Researcher: How does the starting minibinder sit on its target, a DUF1273 domain-containing protein from Bacillota?

Target: MLKLNNACCVLDYSFRKYDSFDAQEIGKIKTNFKGELEKLLKRENSVKFISGMNVGFEMFAAKIVLELKEQYKNIVFECALPDELQAVGWSEGDRESYYNILGKCDIENFISKKSYIDNMKKRNKYMLSSSKNVFIFTDIPNFLHNKADNMNSKDYIMIDTSL

Starting design: MSKKKVSLKELVEQLLEAMKKALEEDPDNENLENALNRLEEEGILGLLGLVFGNDEDFDEEDAREFVRAIAKKFGVELDEEEEEE

Co-folded model of the target and the binder:
């Protein structure tokens, strides 16, 4: 069956602090990510997009997916969460953004009902094992690109944040 | 000519020490501080596993390449070999 396990996910692998990017830099990153995701949306019957919803590029990507859902009917948006305590301790603005996105996603998936130290790792493992395409936001794209070329089970798409 | 490499553990220690020293010399460097916090919180193997999915998909040389990429990103020096030729 074509397209049955066709999912993609997002990884935030940028060492540069997210809020250090100015509006022009963020606009360039958004345009690049949106373009790459639209390529997938145009060639596939349906695309499941999975975000782990951490502060930074994971929630950034989630917001863009919500915008694209207004244009594309073939997106299923999943929030893959480690547990119910992910946003505890975040700023009010980040928590507000988090819950606003969760209220609009198609699937809210808790990896665990209890907060264990390795829930984030388990959540990331789920996202990778479920996905054929992986969007990596990163400021070390050359290293990751070289490693991705040796991995033939997934397509890694680099979104360069080293601007 | 030199073929003697320091251990991965020693290489990681060199990286973290160099980054800590760089942060002491530039304490307002939020990107370096963020990187250090992430490295200490998640560990080199934890961050590497994010790319590869699990421990079975990478080897020691992959970990060394990752350490080198971080060092290059932050402009810190590593002394893993004495000489090449």
């Amino acid at each position: 069956m074509l397209k049955l396990n066709n999912a993609c996910c997002v990884l935030d692998y940028s060492f540069r602090k997210y809020d250090s990017f100015d509006a022009q830099e963020i606009g360039k990153i958004k345009t690049n990510f949106k373009g790459e995701l639209e390529k997938l949306l145009k060639r596939e019957n349906s695309v499941k997009f999975i975000s782990g919803m951490n502060v930074g590029f994971e929630m950034f990507a989630a917001k863009i997916v919500l915008e694209l859902k207004e244009q594309y009917k073939n997106i299923v948006f999943e929030c893959a969460l480690p547990d119910e305590l992910q946003a505890v301790g975040w700023s009010e603005g980040d928590r507000e953004s988090y819950y606003n996105i969760l209220g609009k996603c198609d699937i809210e998936n808790f990896i665990s009902k209890k907060s264990y130290i390795d829930n984030m790792k388990k959540r990331n493992k789920y996202m990778l094992s479920s996905s054929k395409n992986v969007f990596i936001f990163t400021d070390i794209p050359n290293f990751l690109h070289n490693k991705a070329d040796n991995m033939n089970s997934k397509d890694y798409i680099m979104i360069d944040t080293s601007l | 000519m030199s073929k003697k490499k320091v251990s991965l553990k020693e290489l990681v220690e060199q990286l973290l020490e160099a980054m800590k020293k760089a942060l002491e010399e530039d304490p307002d460097n939020e990107n370096l501080e963020n990187a250090l916090n992430r490295l200490e919180e998640e560990g080199i193997l934890g961050l590497l596993g994010l790319v590869f999915g699990n421990d079975e998909d990478f080897d020691e040389e992959d970990a060394r390449e990752f350490v080198r990429a971080i060092a290059k990103k932050f402009g810190v020096e590593l002394d893993e070999e004495e000489e090449e030729e």

Modeller: The structures and binding outcomes here are computed predictions, not measurements. Binder helix 2 follows the target loop from Asp12 to Lys17. Helices 3 and 4 cover target Tyr13, Phe15 and Phe143, with salt bridges from helix 4 to target Asp139 and Lys147.

Researcher: What do L47S and L50G do in helix 3?

Modeller: Predicted affinity is about the same. Ser47 keeps the backbone hydrogen bond to target Tyr13, and Gly50 loses leucine's contact with target Asn124. Binder Arg38 settles against target Tyr13 and Phe15, perhaps compensating. The starting design remains the parent, the best so far.

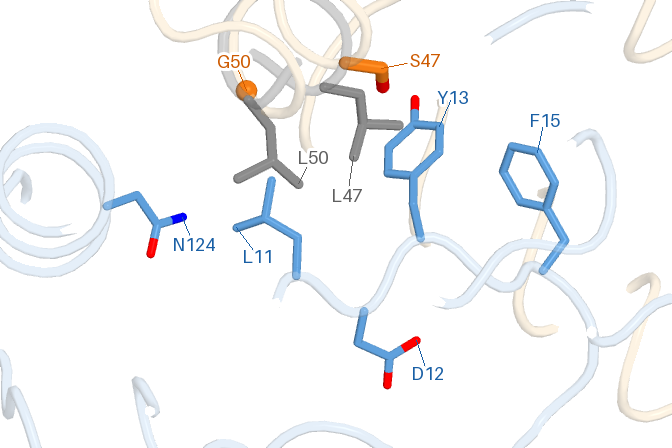
L47S and L50G near target Tyr13, Phe15 and Asn124, with old side chains gray, new ones orange and target residues blue. Each close-up shows one of several predicted models, with close polar atoms joined by dashes; only those that persist from model to model count as bonds in the text.

Researcher: And A35T, in helix 2?

Modeller: It is disfavored by the calculation and dropped. Ala35 rests against target Phe15, and the mutant has no reliable binding mode. A branched, polar side chain probably fits poorly against that ring.

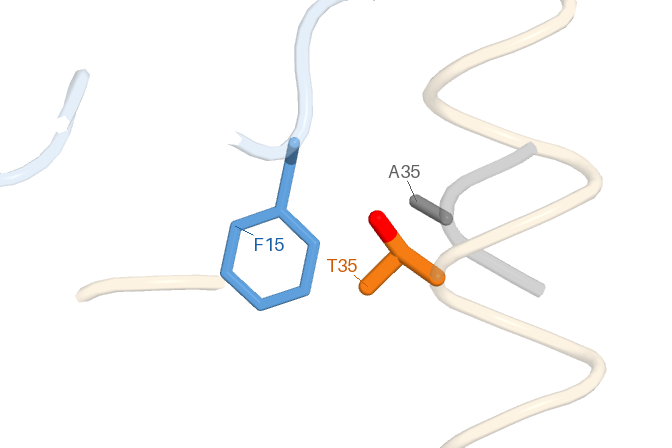
A35T beside target Phe15, with the mutant overlaid on the parent's pose.

Researcher: What about E30F in helix 2 with L48F in helix 3?

Modeller: That mutant is expected to be a weaker binder, so the parent stays. It removes Glu30's salt bridge to target Lys17 and enlarges Leu48, which touches target Phe143. Its placement is uncertain, and either mutation could be responsible.

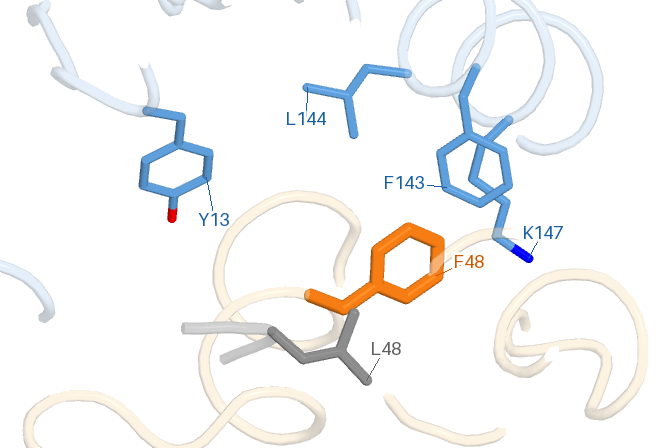
L48F near target Tyr13, Phe143, Leu144 and Lys147.

Researcher: How does L47F fare with D62N, in helix 4?

Modeller: Predicted affinity hardly moves, and neither is kept. Phe47 lies against target Tyr13 without the backbone hydrogen bond, and neutral Asn62 loses the salt bridge to target Lys147. A new bridge from binder Arg38 to target Asp12 may offset this.

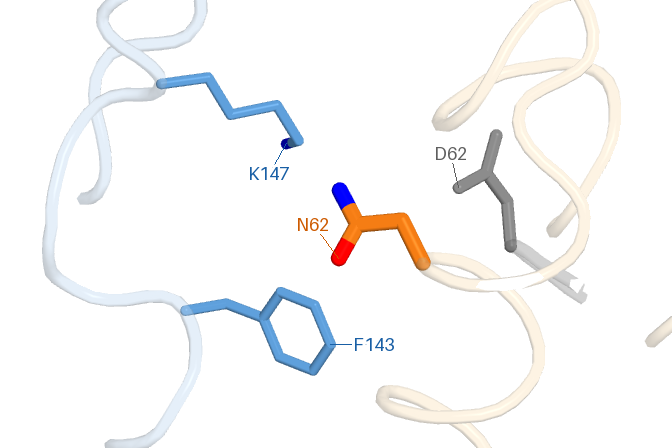
D62N near target Phe143 and Lys147, with the parent overlaid on the mutant's pose.

Researcher: Suppose we pair F52Q in helix 3 with E65M in helix 4?

Modeller: The calculation is indifferent, leaving the parent in place. Both positions lose contact with target Lys147, including Glu65's salt bridge, but Gln52 still touches target Met151 and Met65 still touches target Phe143. Binder Asp55 gains a bridge to target Lys121.

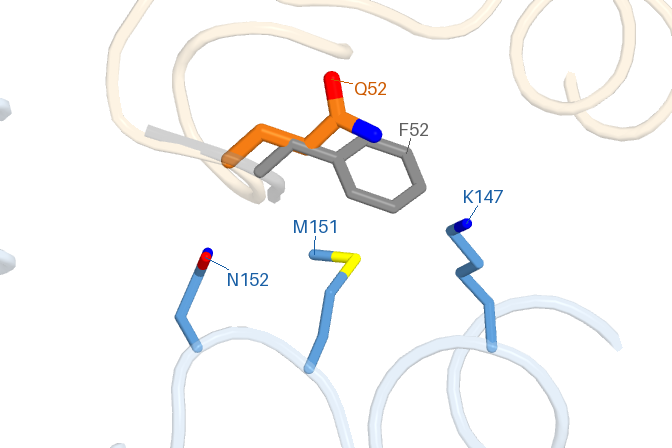
F52Q near target Lys147, Met151 and Asn152.

Researcher: What happens with V51Y in helix 3 and G53I in the following loop?

Modeller: There is no clear predicted change, so neither carries forward. Tyr51 gives up valine's contact with target Tyr13 and only grazes target Tyr156. Ile53 reaches target Leu128 and Lys154, possibly making up the difference.

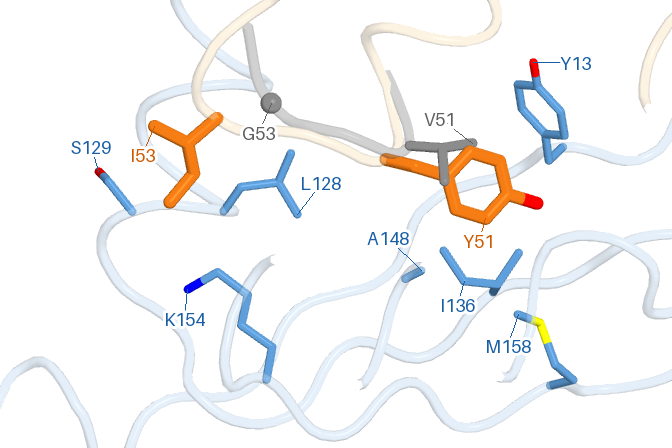
V51Y and G53I near target Tyr13, Leu128 and Lys154.

Researcher: And N31R, in helix 2, with G53Q?

Modeller: They give a large predicted loss and are discarded. Asn31 touches target Arg16 and hydrogen-bonds to the backbone of target Lys17, while the mutant cannot be placed reliably. Arginine may be repelled by those basic residues, though Gln53 could contribute.

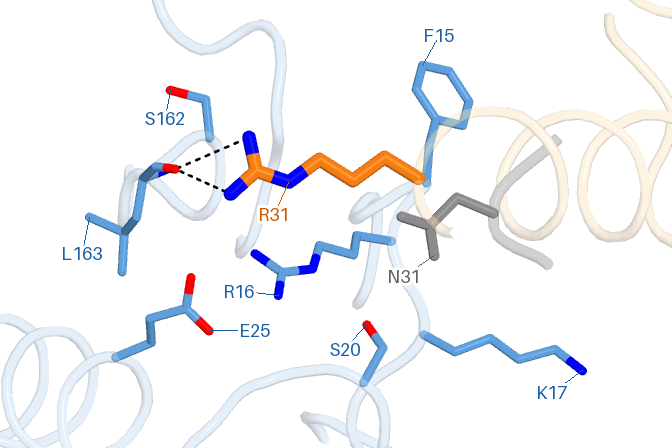
N31R near target Phe15, Arg16, Lys17 and Ser20.

Researcher: How about N31D with K73R, in helix 4?

Modeller: This mutant is favored by the calculation and becomes the parent. Asp31 keeps asparagine's contacts, adding a salt bridge to target Arg16 and a hydrogen bond to target Ser20. Arg73 preserves lysine's bridge to target Asp139. An acid plausibly suits the basic loop, but neither mutation is tested alone.

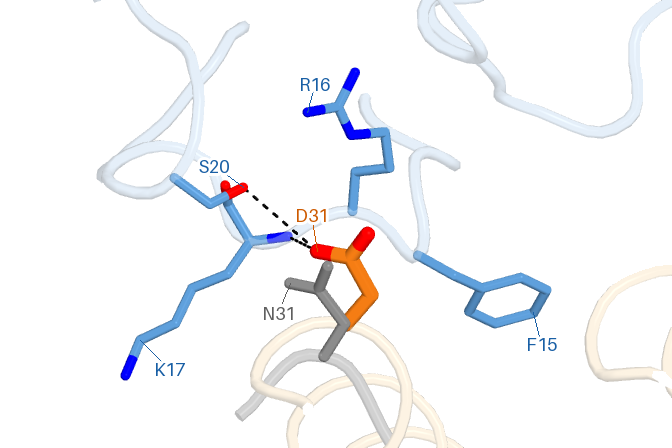
N31D near target Arg16, Lys17 and Ser20.

Researcher: What do A35I and V51F do to that parent?

Modeller: They are expected to reduce affinity sharply, and are dropped. Ala35 meets target Phe15 and Val51 meets target Tyr13 and Leu144, but no dependable pose emerges for the mutant. Crowding at 35 would agree with A35T, although Phe51 may share the blame.

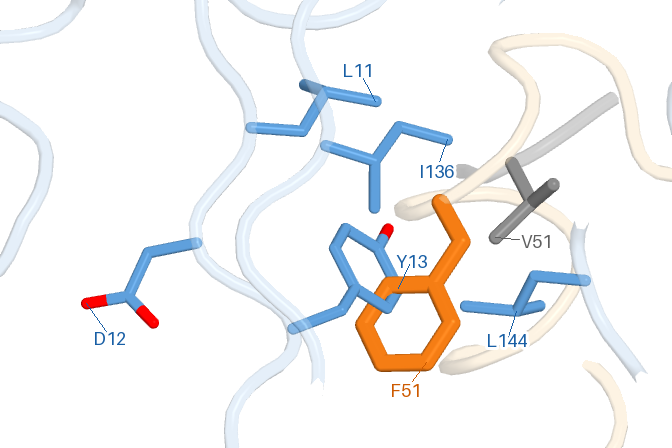
V51F near target Tyr13, Ile136 and Leu144, with the mutant overlaid on the parent's pose.

Researcher: And D31G with E65I?

Modeller: Predicted affinity holds level, and the parent stands. The salt bridges to target Arg16 and Lys147 from these positions vanish, while binder Phe52 gains target Leu144, Ala148 and Tyr156. Either the bridges matter little or the nonpolar contacts replace them.

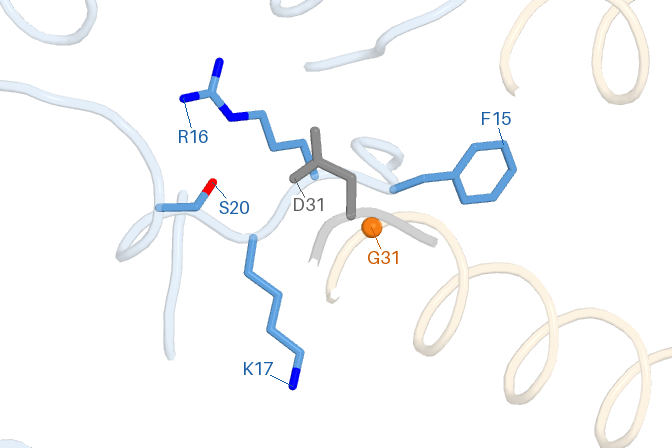
D31G near target Phe15, Arg16, Lys17 and Ser20.

Researcher: What about R38Q in helix 2 with I70V in helix 4?

Modeller: Predicted affinity is lower, so both are rejected. Gln38 touches target Phe15 but lacks arginine's hydrogen bond to the backbone of target Asp12. Val70 still meets that ring, with a smaller side chain. Either shortening could explain the loss.

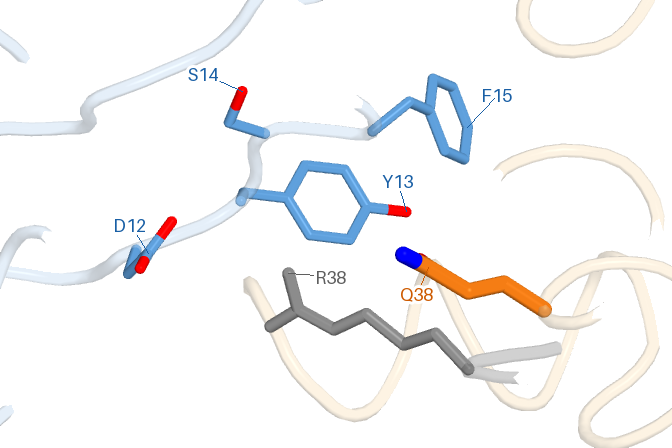
R38Q near target Asp12, Tyr13, Ser14 and Phe15.

Researcher: How do E30Q and V51I compare?

Modeller: The calculation finds little difference, and neither is retained. Glu30 only brushes the target in this parent, so Gln30 has little to lose. Ile51 keeps valine's contacts with target Tyr13 and Leu144, though the backbone hydrogen bond to target Tyr156 goes.

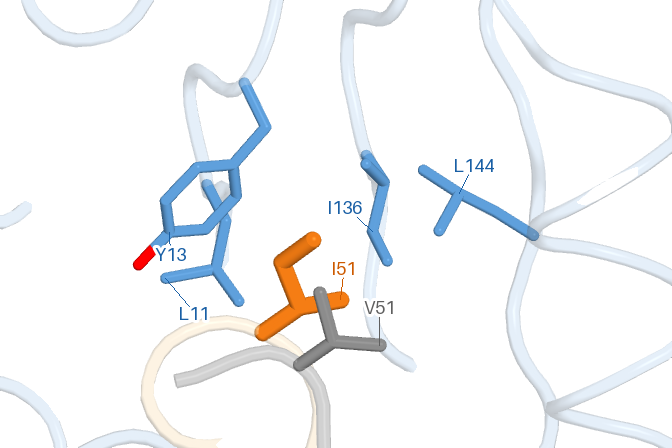
V51I near target Leu11, Tyr13, Ile136 and Leu144.

Researcher: And N34S alone, in helix 2?

Modeller: It is a predicted loss, so Asn34 stays. Asparagine hydrogen-bonds to the backbone of target Phe15 and leans on target Lys17. Serine scarcely reaches either, suggesting it is too short.

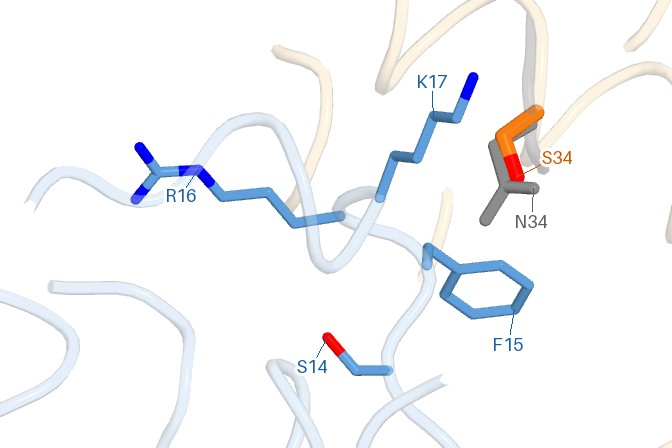
N34S beside the target loop from Ser14 to Lys17.

Researcher: What does L50E do?

Modeller: It is expected to enhance affinity, and this mutant becomes the parent. Leu50 touches target Tyr13 and Asn124, whereas Glu50 hydrogen-bonds to the latter, a plausible match for its amide. Binder Val51 and Phe52 gain contacts with target Tyr156 and Leu144, respectively. The gain comes despite lost salt bridges from binder Asp31 and Glu65.

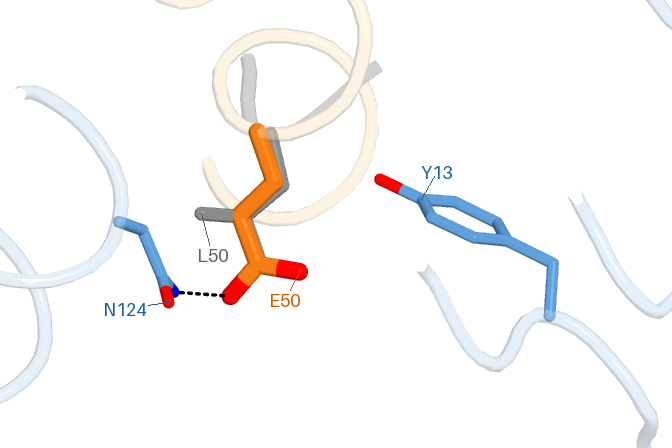
L50E near target Tyr13 and Asn124.

Researcher: And F66L in helix 4, with E82D in the tail?

Modeller: Predicted affinity is higher, making this the new parent. Leu66 trades contact with target Tyr13 for target Ile140 and keeps target Phe143, which binder Ala69 now touches too. Position 82 has no lasting target contact either way, so a better fit from leucine seems likelier, though it is not isolated.

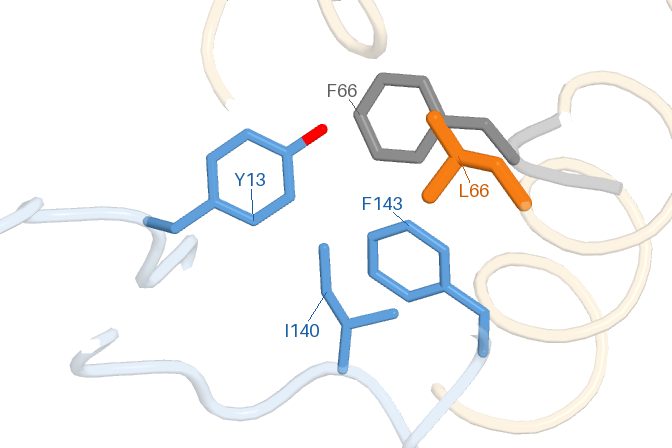
F66L near target Tyr13, Ile140 and Phe143.

Researcher: What about L47Y with E65L?

Modeller: The mutant is expected to be a much weaker binder, and is not kept. Tyr47 lies against target Tyr13 and Phe15, and Leu65 meets target Phe143, which Glu65 only grazes. Meanwhile binder Val51 loses its backbone hydrogen bond and side-chain contact with target Tyr156. Similar substitutions are tolerated in earlier parents, and the contacts don't explain so large a drop.

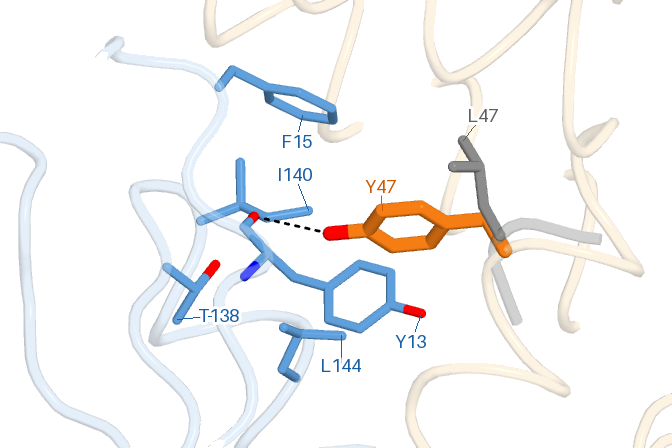
L47Y near target Tyr13, Phe15, Ile140 and Leu144.

Researcher: Which design is best overall?

Modeller: The one carrying N31D, L50E, F66L, K73R and E82D, with a large predicted gain over the start and a confidently modelled interface.

Final design: MSKKKVSLKELVEQLLEAMKKALEEDPDNEDLENALNRLEEEGILGLLGEVFGNDEDFDEEDARELVRAIAKRFGVELDEEDEEE

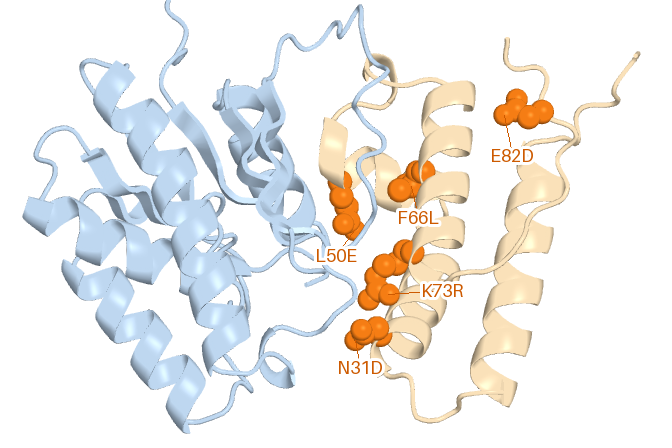
The final complex, with the target pale blue, the binder pale orange and side chains that differ from the start as orange spheres.

Researcher: So what does this target want from a binder?

Modeller: The predictions favor nonpolar cover for its aromatic residues: binder Ala35, Ile70 and Phe74 around target Phe15, Val51 against target Tyr13, Leu144 and Tyr156, and Leu66 and Ala69 against target Phe143. Among polar binder residues, they favor Asn34 over serine and Glu50 over leucine, although Glu50's hydrogen bond is not evident in the final model. More tentatively, they favor Asp31 near target Arg16, a basic residue at 73 facing target Asp139, and keeping Arg38.

They disfavor branched side chains at binder position 35 and, with the doubt that comes from paired mutations, arginine at 31 and L47Y with E65L. Salt bridges to target Lys147 appear negotiable, and extra contacts alone do not ensure higher predicted affinity.